Substitutions in a nanobody against a Comamonas nucleotidyltransferase domain-containing protein

Target sequence: MPSDLLESLRAVLRGFPSVRLAVLFDSTAQGRARADSDLDLAVDAGRALTAAQRLQLVRALAQKTGRAVDLVDLTDVGVPLLGQIARHGKRVVGSSADFGRLIHRSLIEEADFMPLRQRMLDERRRAWIGR

Starting nanobody, numbered sequentially like the target: EVQLVESGGGLVQPGGSLRLSCVGSGRIFGTFLVGWYRQAPGQEPEFLARIFGESNALYADSVKGRFTISRDLAKSTVYLQMDYLKPEDTAVYYCNAEDDDSVDDAWGQGTQVTVSS

The predicted pose of the binder on its target:
Amino acid sequence: MPSDLLESLRAVLRGFPSVRLAVLFDSTAQGRARADSDLDLAVDAGRALTAAQRLQLVRALAQKTGRAVDLVDLTDVGVPLLGQIARHGKRVVGSSADFGRLIHRSLIEEADFMPLRQRMLDERRRAWIGR
Amino acid sequence: EVQLVESGGGLVQPGGSLRLSCVGSGRIFGTFLVGWYRQAPGQEPEFLARIFGESNALYADSVKGRFTISRDLAKSTVYLQMDYLKPEDTAVYYCNAEDDDSVDDAWGQGTQVTVSS
């Protein structure tokens, strides 16, 4: 991940101080990169972004980077996208503790998803199955 | 500044096991987000696993159930236990650490793993 992009994103996000965690999760996480790929950014501002806040942030990011922006609000994202962000995401803004909470949330929510729940039961004797 | 050294690579038969180590030096290694990646020649790096704190571990689907990431804080070391190795696991394996204070990740030099009969 080029440091010029990360600093550009951080510069924009300094104007949005309610954003306490921002994670970049573009096509690099899928093993493919296109030069003109959208900018995929997940943000947590403590509560759901209003439509106005979302628009302001998307515009600022697009102006700074010259890329189309796909903005994800972490307050309402679910599996499987949450899992992709936790595994492959690059932290842009926020502390290790903030990202750690995201990782923890991802683990909990993936354990509740049916295929992941079956895998967890197989690895741990959490239920009446007796492993 | 964090410096990372990988070790534990080598030649192993299919179905075998290896344990890779990533030793960190410098700042407080235990608060870093640490991950393992691999790269075969001519391919993009592939995420394998990452750990935060002592036990918050995530895995790529391709290695889940076969690879286990763990951490020994007293030794400033993160491990990747690799079981049931397959020829397609052949690659150079790298560890990576993310620091709160730096835009750039720390990377090790890599350790070669070759799975062949």

Every structure and binding outcome here was computed, with no affinity measurements behind them.

With T31I/A57N, the variant was predicted to bind worse than the starting nanobody, which remained the reference. T31 in CDR1 had only grazed the target's S96, and A57 in CDR2 its L107. The variant could not be placed reliably on the target, and such marginal contacts don't explain why.

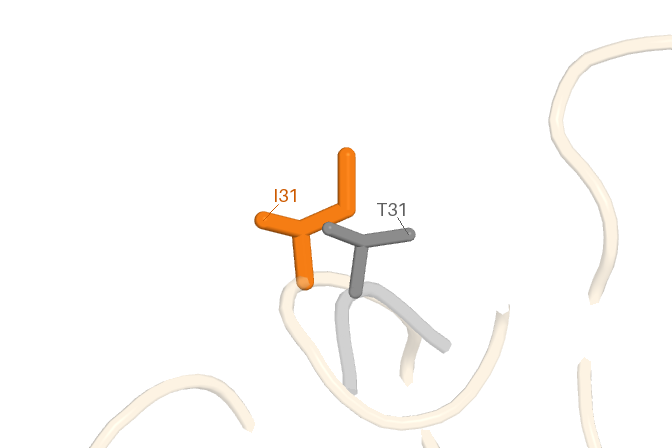
T31I, with no target residue near enough to draw; close-ups show old side chains in gray, new ones in orange and target residues in blue. Here and below, any dashes link polar atoms that lie close in one sampled model; a bond that most other predictions lack is treated as absent in the text.

R50Y/L58D, both in CDR2, was a probable severe impairment. R50 had hydrogen-bonded to the target's backbone at A86, R87 and G89, where a helix ends, while L58 lay against target A86, R87, I103 and L107. No dependable complex emerged. Tyrosine cannot reproduce arginine's spread of hydrogen-bond donors, and aspartate brings charge to a largely greasy patch, so either could have been responsible.

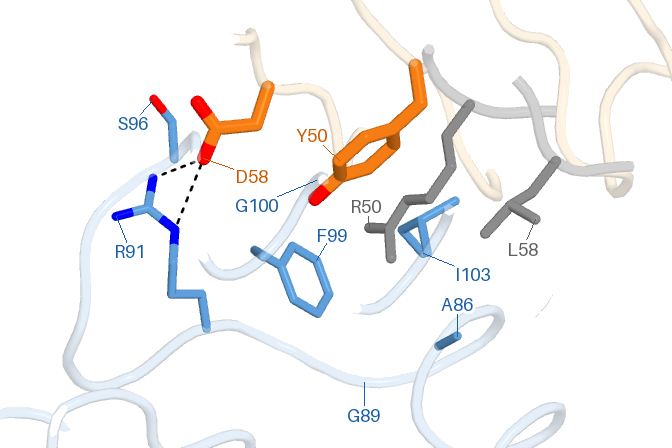
R50Y/L58D with target A86, G89, R91, S96, F99, G100 and I103.

After L58Q/D100Y, the nanobody likely bound far more loosely, and its position became uncertain. D100 in CDR3 had formed a salt bridge with target R91, rested against S95 and S96, and hydrogen-bonded to both the backbone and side chain of S96. Losing that compact carboxylate may have been costly, though the polar glutamine at 58 was also a suspect.

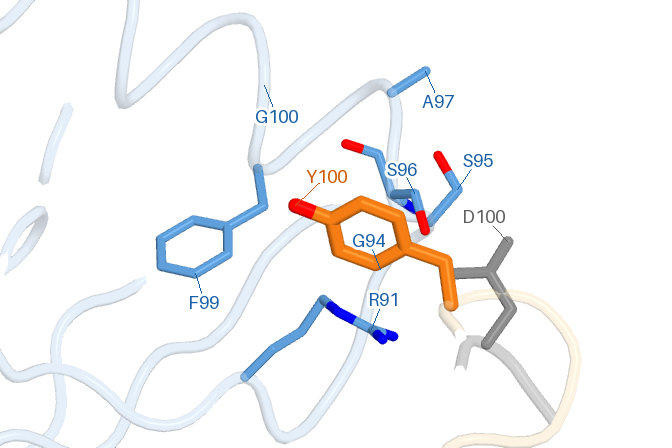
D100Y, overlaid on the earlier pose, with target R91, S95, S96 and their neighbors.

Under F32G/N56I, the predicted interface became neither stronger nor weaker, so the reference stayed. F32 in CDR1 had no consistent contact, and glycine just brushed target S96. In CDR2, isoleucine settled against target H104, which N56 had only skimmed. The nanobody's D105 gained packing against target K90, but R50 lost its hydrogen bond to the R87 backbone, perhaps offsetting the gains.

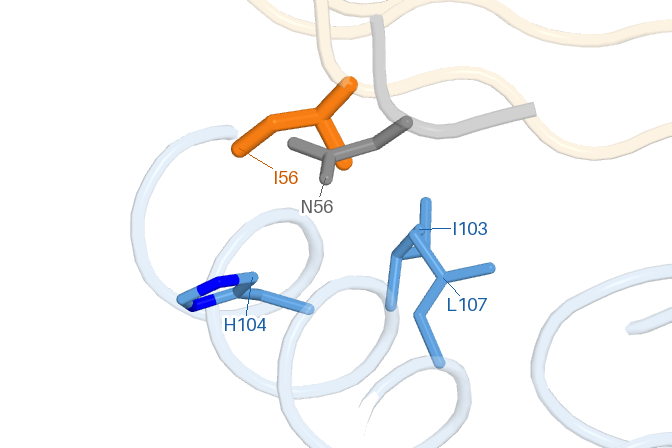
N56I with target I103, H104 and L107.

With N56F/Y59L, the variant was expected to match the reference, and was not kept. F56 lay against the target's H104 and L107. Leucine at 59 in CDR2 retained the hydrogen bond to target R87, understandably, since it came from the nanobody's backbone. Against the added packing, R50 lost its bond to the R87 backbone and D100 its packing with target S96.

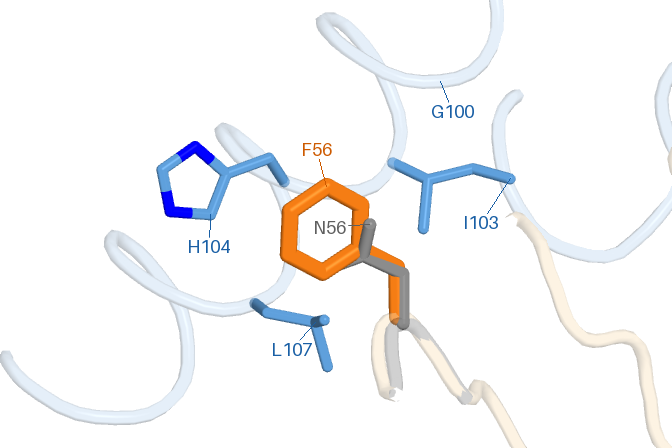
N56F with target G100, I103, H104 and L107.

E98D/D99P, in CDR3, was a probable improvement and became the reference. E98 had hardly reached target G89, K90 and R91, whereas D98 formed salt bridges with both K90 and R91 on the target's strand, plus a hydrogen bond from its own backbone to S96. Proline kept position 99's backbone bond to R91, while V103 lost its packing against target R10. The shorter acid seemed better placed, and proline may have steadied the loop, but their contributions could not be separated.

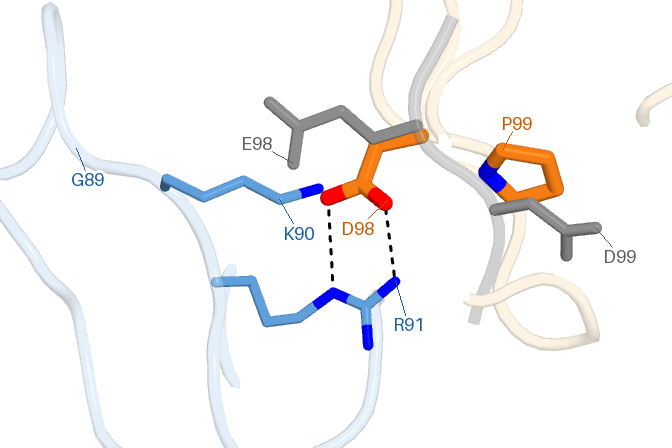
E98D/D99P with target G89, K90 and R91.

After L58I/V103P, the nanobody likely bound as before, so neither substitution was kept. I58 held on to target R87, I103 and L107 but not A86. In CDR3, where V103 had made only glancing contact, proline's backbone hydrogen-bonded to target R10. Meanwhile R50 lost its hydrogen bond and packing with target R87, and N56 its packing with L107, suggesting an even trade.

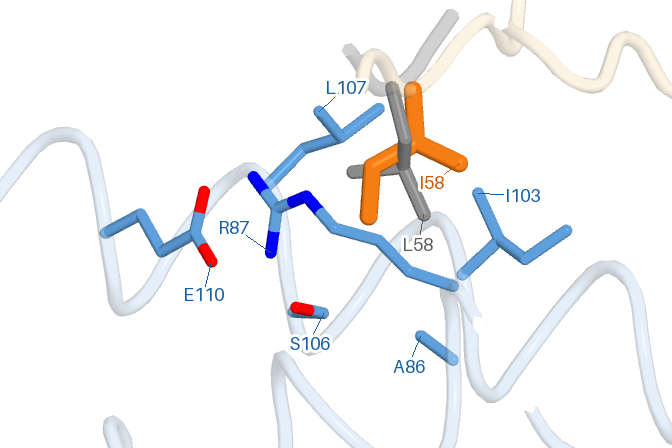
L58I with target A86, R87, I103, S106, L107 and E110.

Under R50N/P99F, the modelled interface became much weaker, with no trustworthy binding geometry. Asparagine can donate hydrogen bonds but was probably too short to reach the target backbone as R50 had. Phenylalanine also removed proline's constraint on CDR3, right where the loop bonded to target R91.

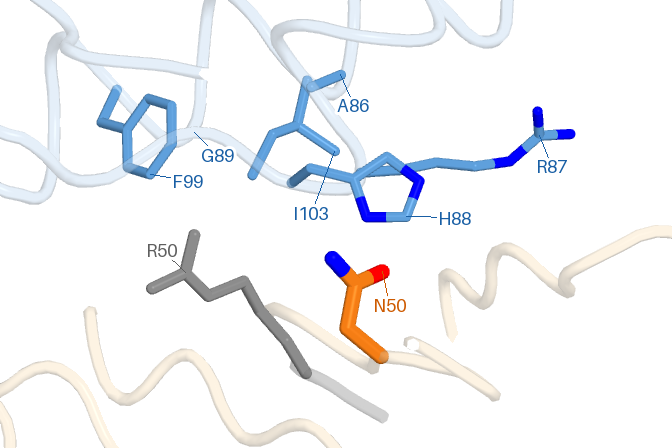
R50N with target A86, R87, H88, G89, F99 and I103.

With L58T/D105E, the reference was predicted to be by far the better binder, and the variant found no settled pose. Threonine offered less hydrophobic surface than leucine to target I103 and L107. Glutamate kept the charge of D105 in CDR3, but its extra length may have disturbed the salt bridge with target K90.

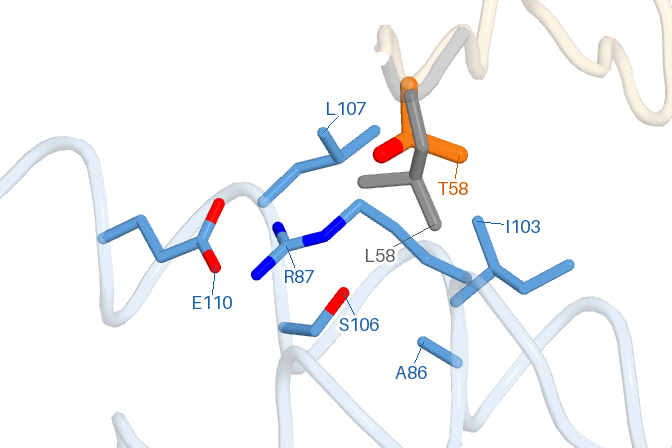
L58T with target A86, R87, I103, S106, L107 and E110.

L33M/D98K was a probable major setback, leaving no reliable complex to inspect. L33 in CDR1 had rested on target F99, and methionine at least stayed hydrophobic. Lysine at 98 replaced the acid that paired with target K90 and R91 by a like charge, making repulsion the more obvious, though unproven, explanation.

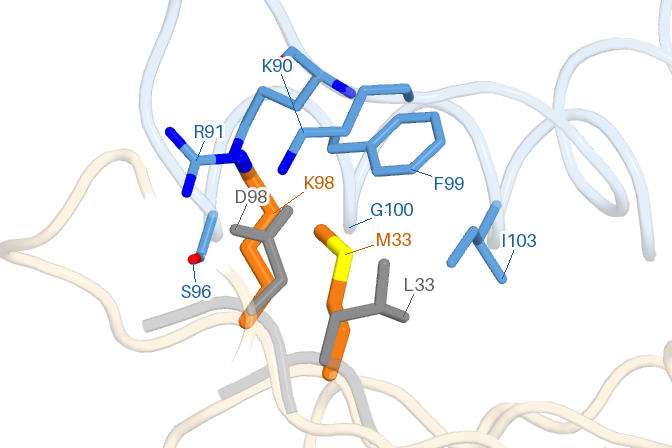
L33M/D98K, overlaid on the earlier pose, with target K90, R91, S96, F99, G100 and I103.

After F52L/L58K, the nanobody likely bound much more loosely and could not be positioned with confidence. F52 in CDR2 had covered target S96, A97 and G100, small helix residues that leave room for a flat ring. Leucine may have covered them poorly, while lysine put a positive charge near target R87 and the hydrophobic patch beside it.

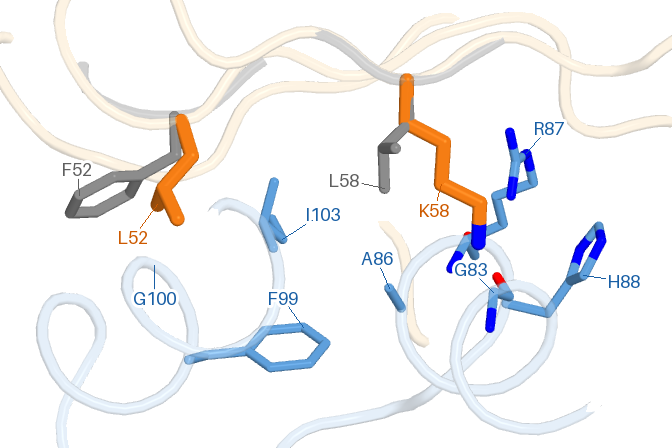
F52L/L58K, overlaid on the earlier pose, with target R87, F99, G100, I103 and their neighbors.

Under R50M/L58A, the interface was expected to become far weaker, and the pose was again unresolved. Methionine has much of arginine's length but none of its donors for the target's backbone carbonyls. Alanine removed most of the side chain that had reached target I103 and L107. Either loss could account for the result.

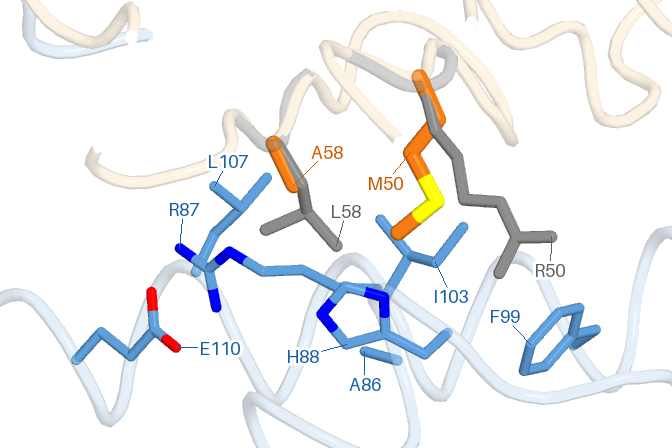
R50M/L58A, overlaid on the earlier pose, with target A86, R87, F99, I103, L107 and their neighbors.

With R50H/L58R, the reference was predicted to win by a wide margin, and no convincing complex formed. Histidine is shorter than arginine and mostly neutral, so it was unlikely to replace R50's hydrogen bonds. An arginine at 58 evidently did not compensate, and may have added repulsion from target R87.

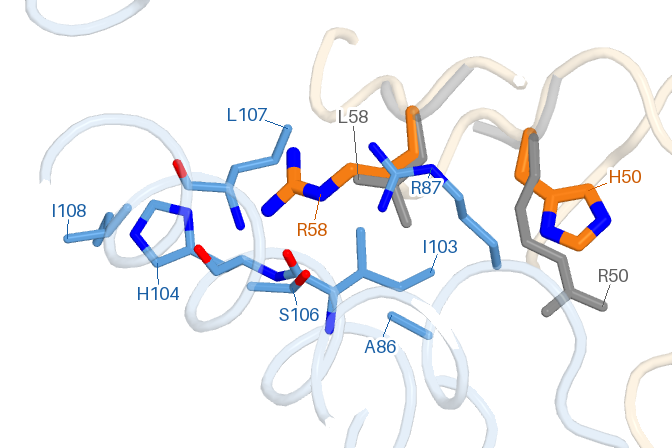
R50H/L58R, overlaid on the earlier pose, with target A86, R87, I103, L107 and their neighbors.

N56I/L58I was a probable improvement and was carried forward. In the reference, N56 had hydrogen-bonded to target H104 and touched L107; I56 instead nestled against I103 and H104. I58 contacted target R87, I103 and L107, giving up A86. V103 regained packing with target R10, while R50 lost its hydrogen bond and packing with R87. Each substitution had appeared earlier in a neutral pair, so the gain may have come from both isoleucines sharing one helix face, or from their different context.

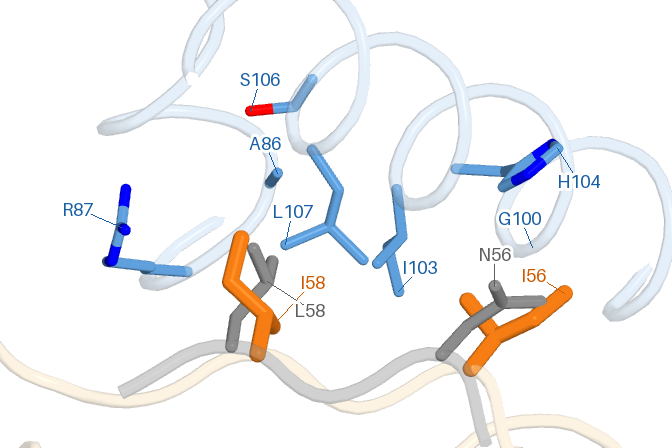
N56I/L58I with target A86, R87, G100, I103, H104, S106 and L107.

After T31K/L33W, the nanobody likely bound far more loosely. K31 only grazed target S96, as threonine had. W33 added to leucine's contacts with target F99 and I103, reaching S96 and G100 and hydrogen-bonding to the S96 backbone. However, R50 lost its bond to target A86, F52 its contact with G100, and I56 its contact with I103. The bulky indole seemed to gain contacts at its neighbors' expense, although lysine's share of the damage was unknown.

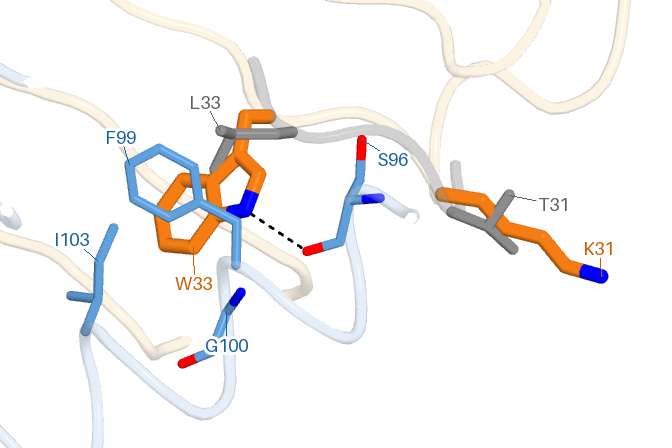
T31K/L33W with target S96, F99, G100 and I103.

Under F32A/L33I, the predicted interface became stronger, and this variant became the reference. Position 32 barely met target S96 with either side chain. I33 lay against target S96 and F99, where leucine had touched F99 and I103. The nanobody's framework K64 no longer sat close to the like-charged target R87, while D98 lost a backbone hydrogen bond to R91. A better fit at 33 or reduced repulsion could have helped, but the contacts did not settle it.

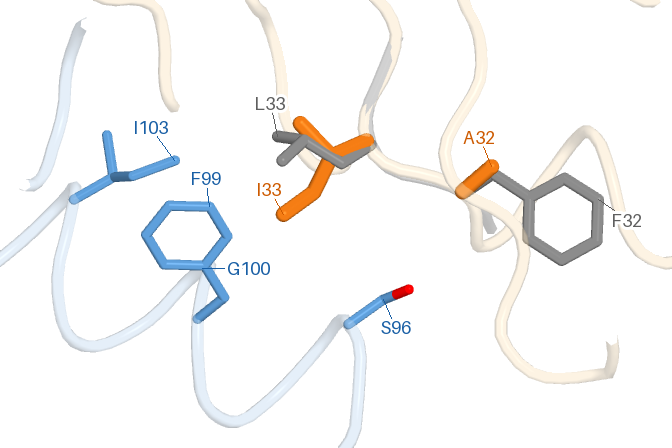
F32A/L33I with target S96, F99, G100 and I103.

With S102A/V103P, the variant was expected to equal the reference and was set aside. Position 102 in CDR3 had no lasting target contact either way. Proline kept valine's backbone hydrogen bond to target R10 but lost the packing there, and D98 recovered its backbone bond to R91. This end of the loop appeared fairly tolerant.

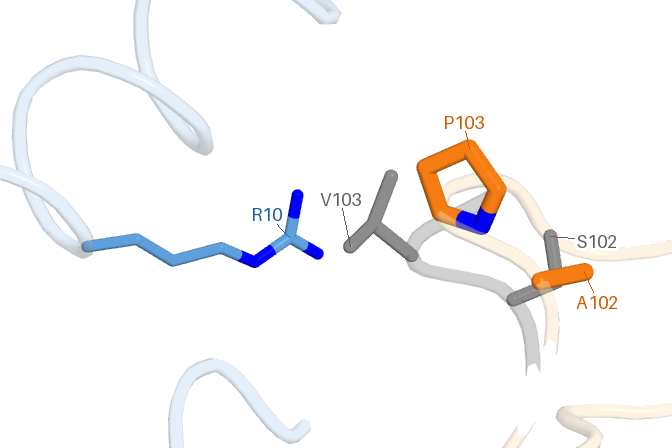
S102A/V103P with target R10.

F52H/I58W was a probable severe impairment, with no credible pose, so the reference stood. Histidine offered a smaller, more polar ring to target S96, A97 and G100. Tryptophan was hydrophobic but may have been too large for the space I58 occupied among target R87, I103 and L107.

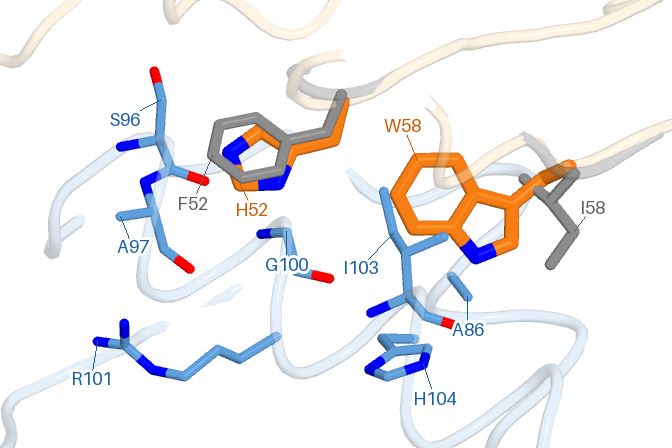
F52H/I58W, overlaid on the earlier pose, with target S96, A97, G100, I103 and their neighbors.

The best design carried F32A/L33I/N56I/L58I/E98D/D99P. It had a confidently modelled interface and was predicted to bind far better than the starting nanobody.

Final sequence: EVQLVESGGGLVQPGGSLRLSCVGSGRIFGTAIVGWYRQAPGQEPEFLARIFGESIAIYADSVKGRFTISRDLAKSTVYLQMDYLKPEDTAVYYCNADPDDSVDDAWGQGTQVTVSS

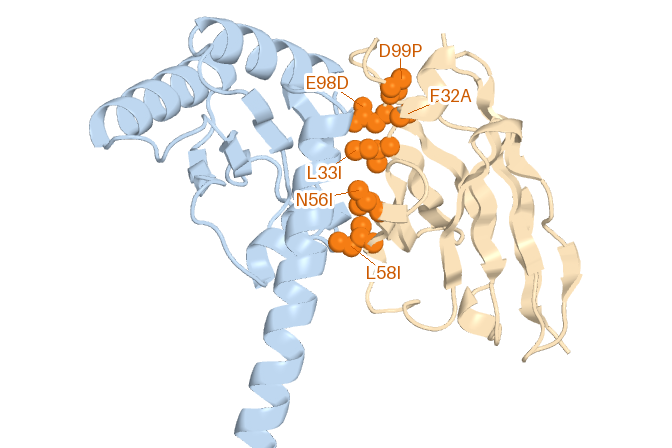
The final complex, with the target pale blue, the nanobody pale orange and side chains that differ from the start as orange spheres.

For this target, the predictions favor moderately sized hydrophobic side chains along the helix from S96 to L107. In the best design, the nanobody's I33 met target S96 and F99, F52 covered S96, A97 and G100, I56 met I103 and H104, and I58 met R87, I103 and L107. Framework F47 rested against target R87 and H88. Only leucine and isoleucine at 58 appeared in designs that held up.

The predictions also favor arginine at nanobody position 50, which bonded to the target backbone at A86 and G89 and lay against F99 and I103. In CDR3 they favor aspartates facing the target's basic strand: D98 for K90 and R91, D100 for R91 and nearby S96, and D105 for K90. Nanobody positions 59 and 99 bonded through their backbones, and 32, 102 and 103 seemed comparatively forgiving.

The predictions argue against replacing the nanobody's R50 or F52, putting small, polar, charged or very bulky residues at 58, crowding 33 with tryptophan, or removing the CDR3 acids. Since every variant changed two positions, these are inferences from pairs, best supported at 50 and 58.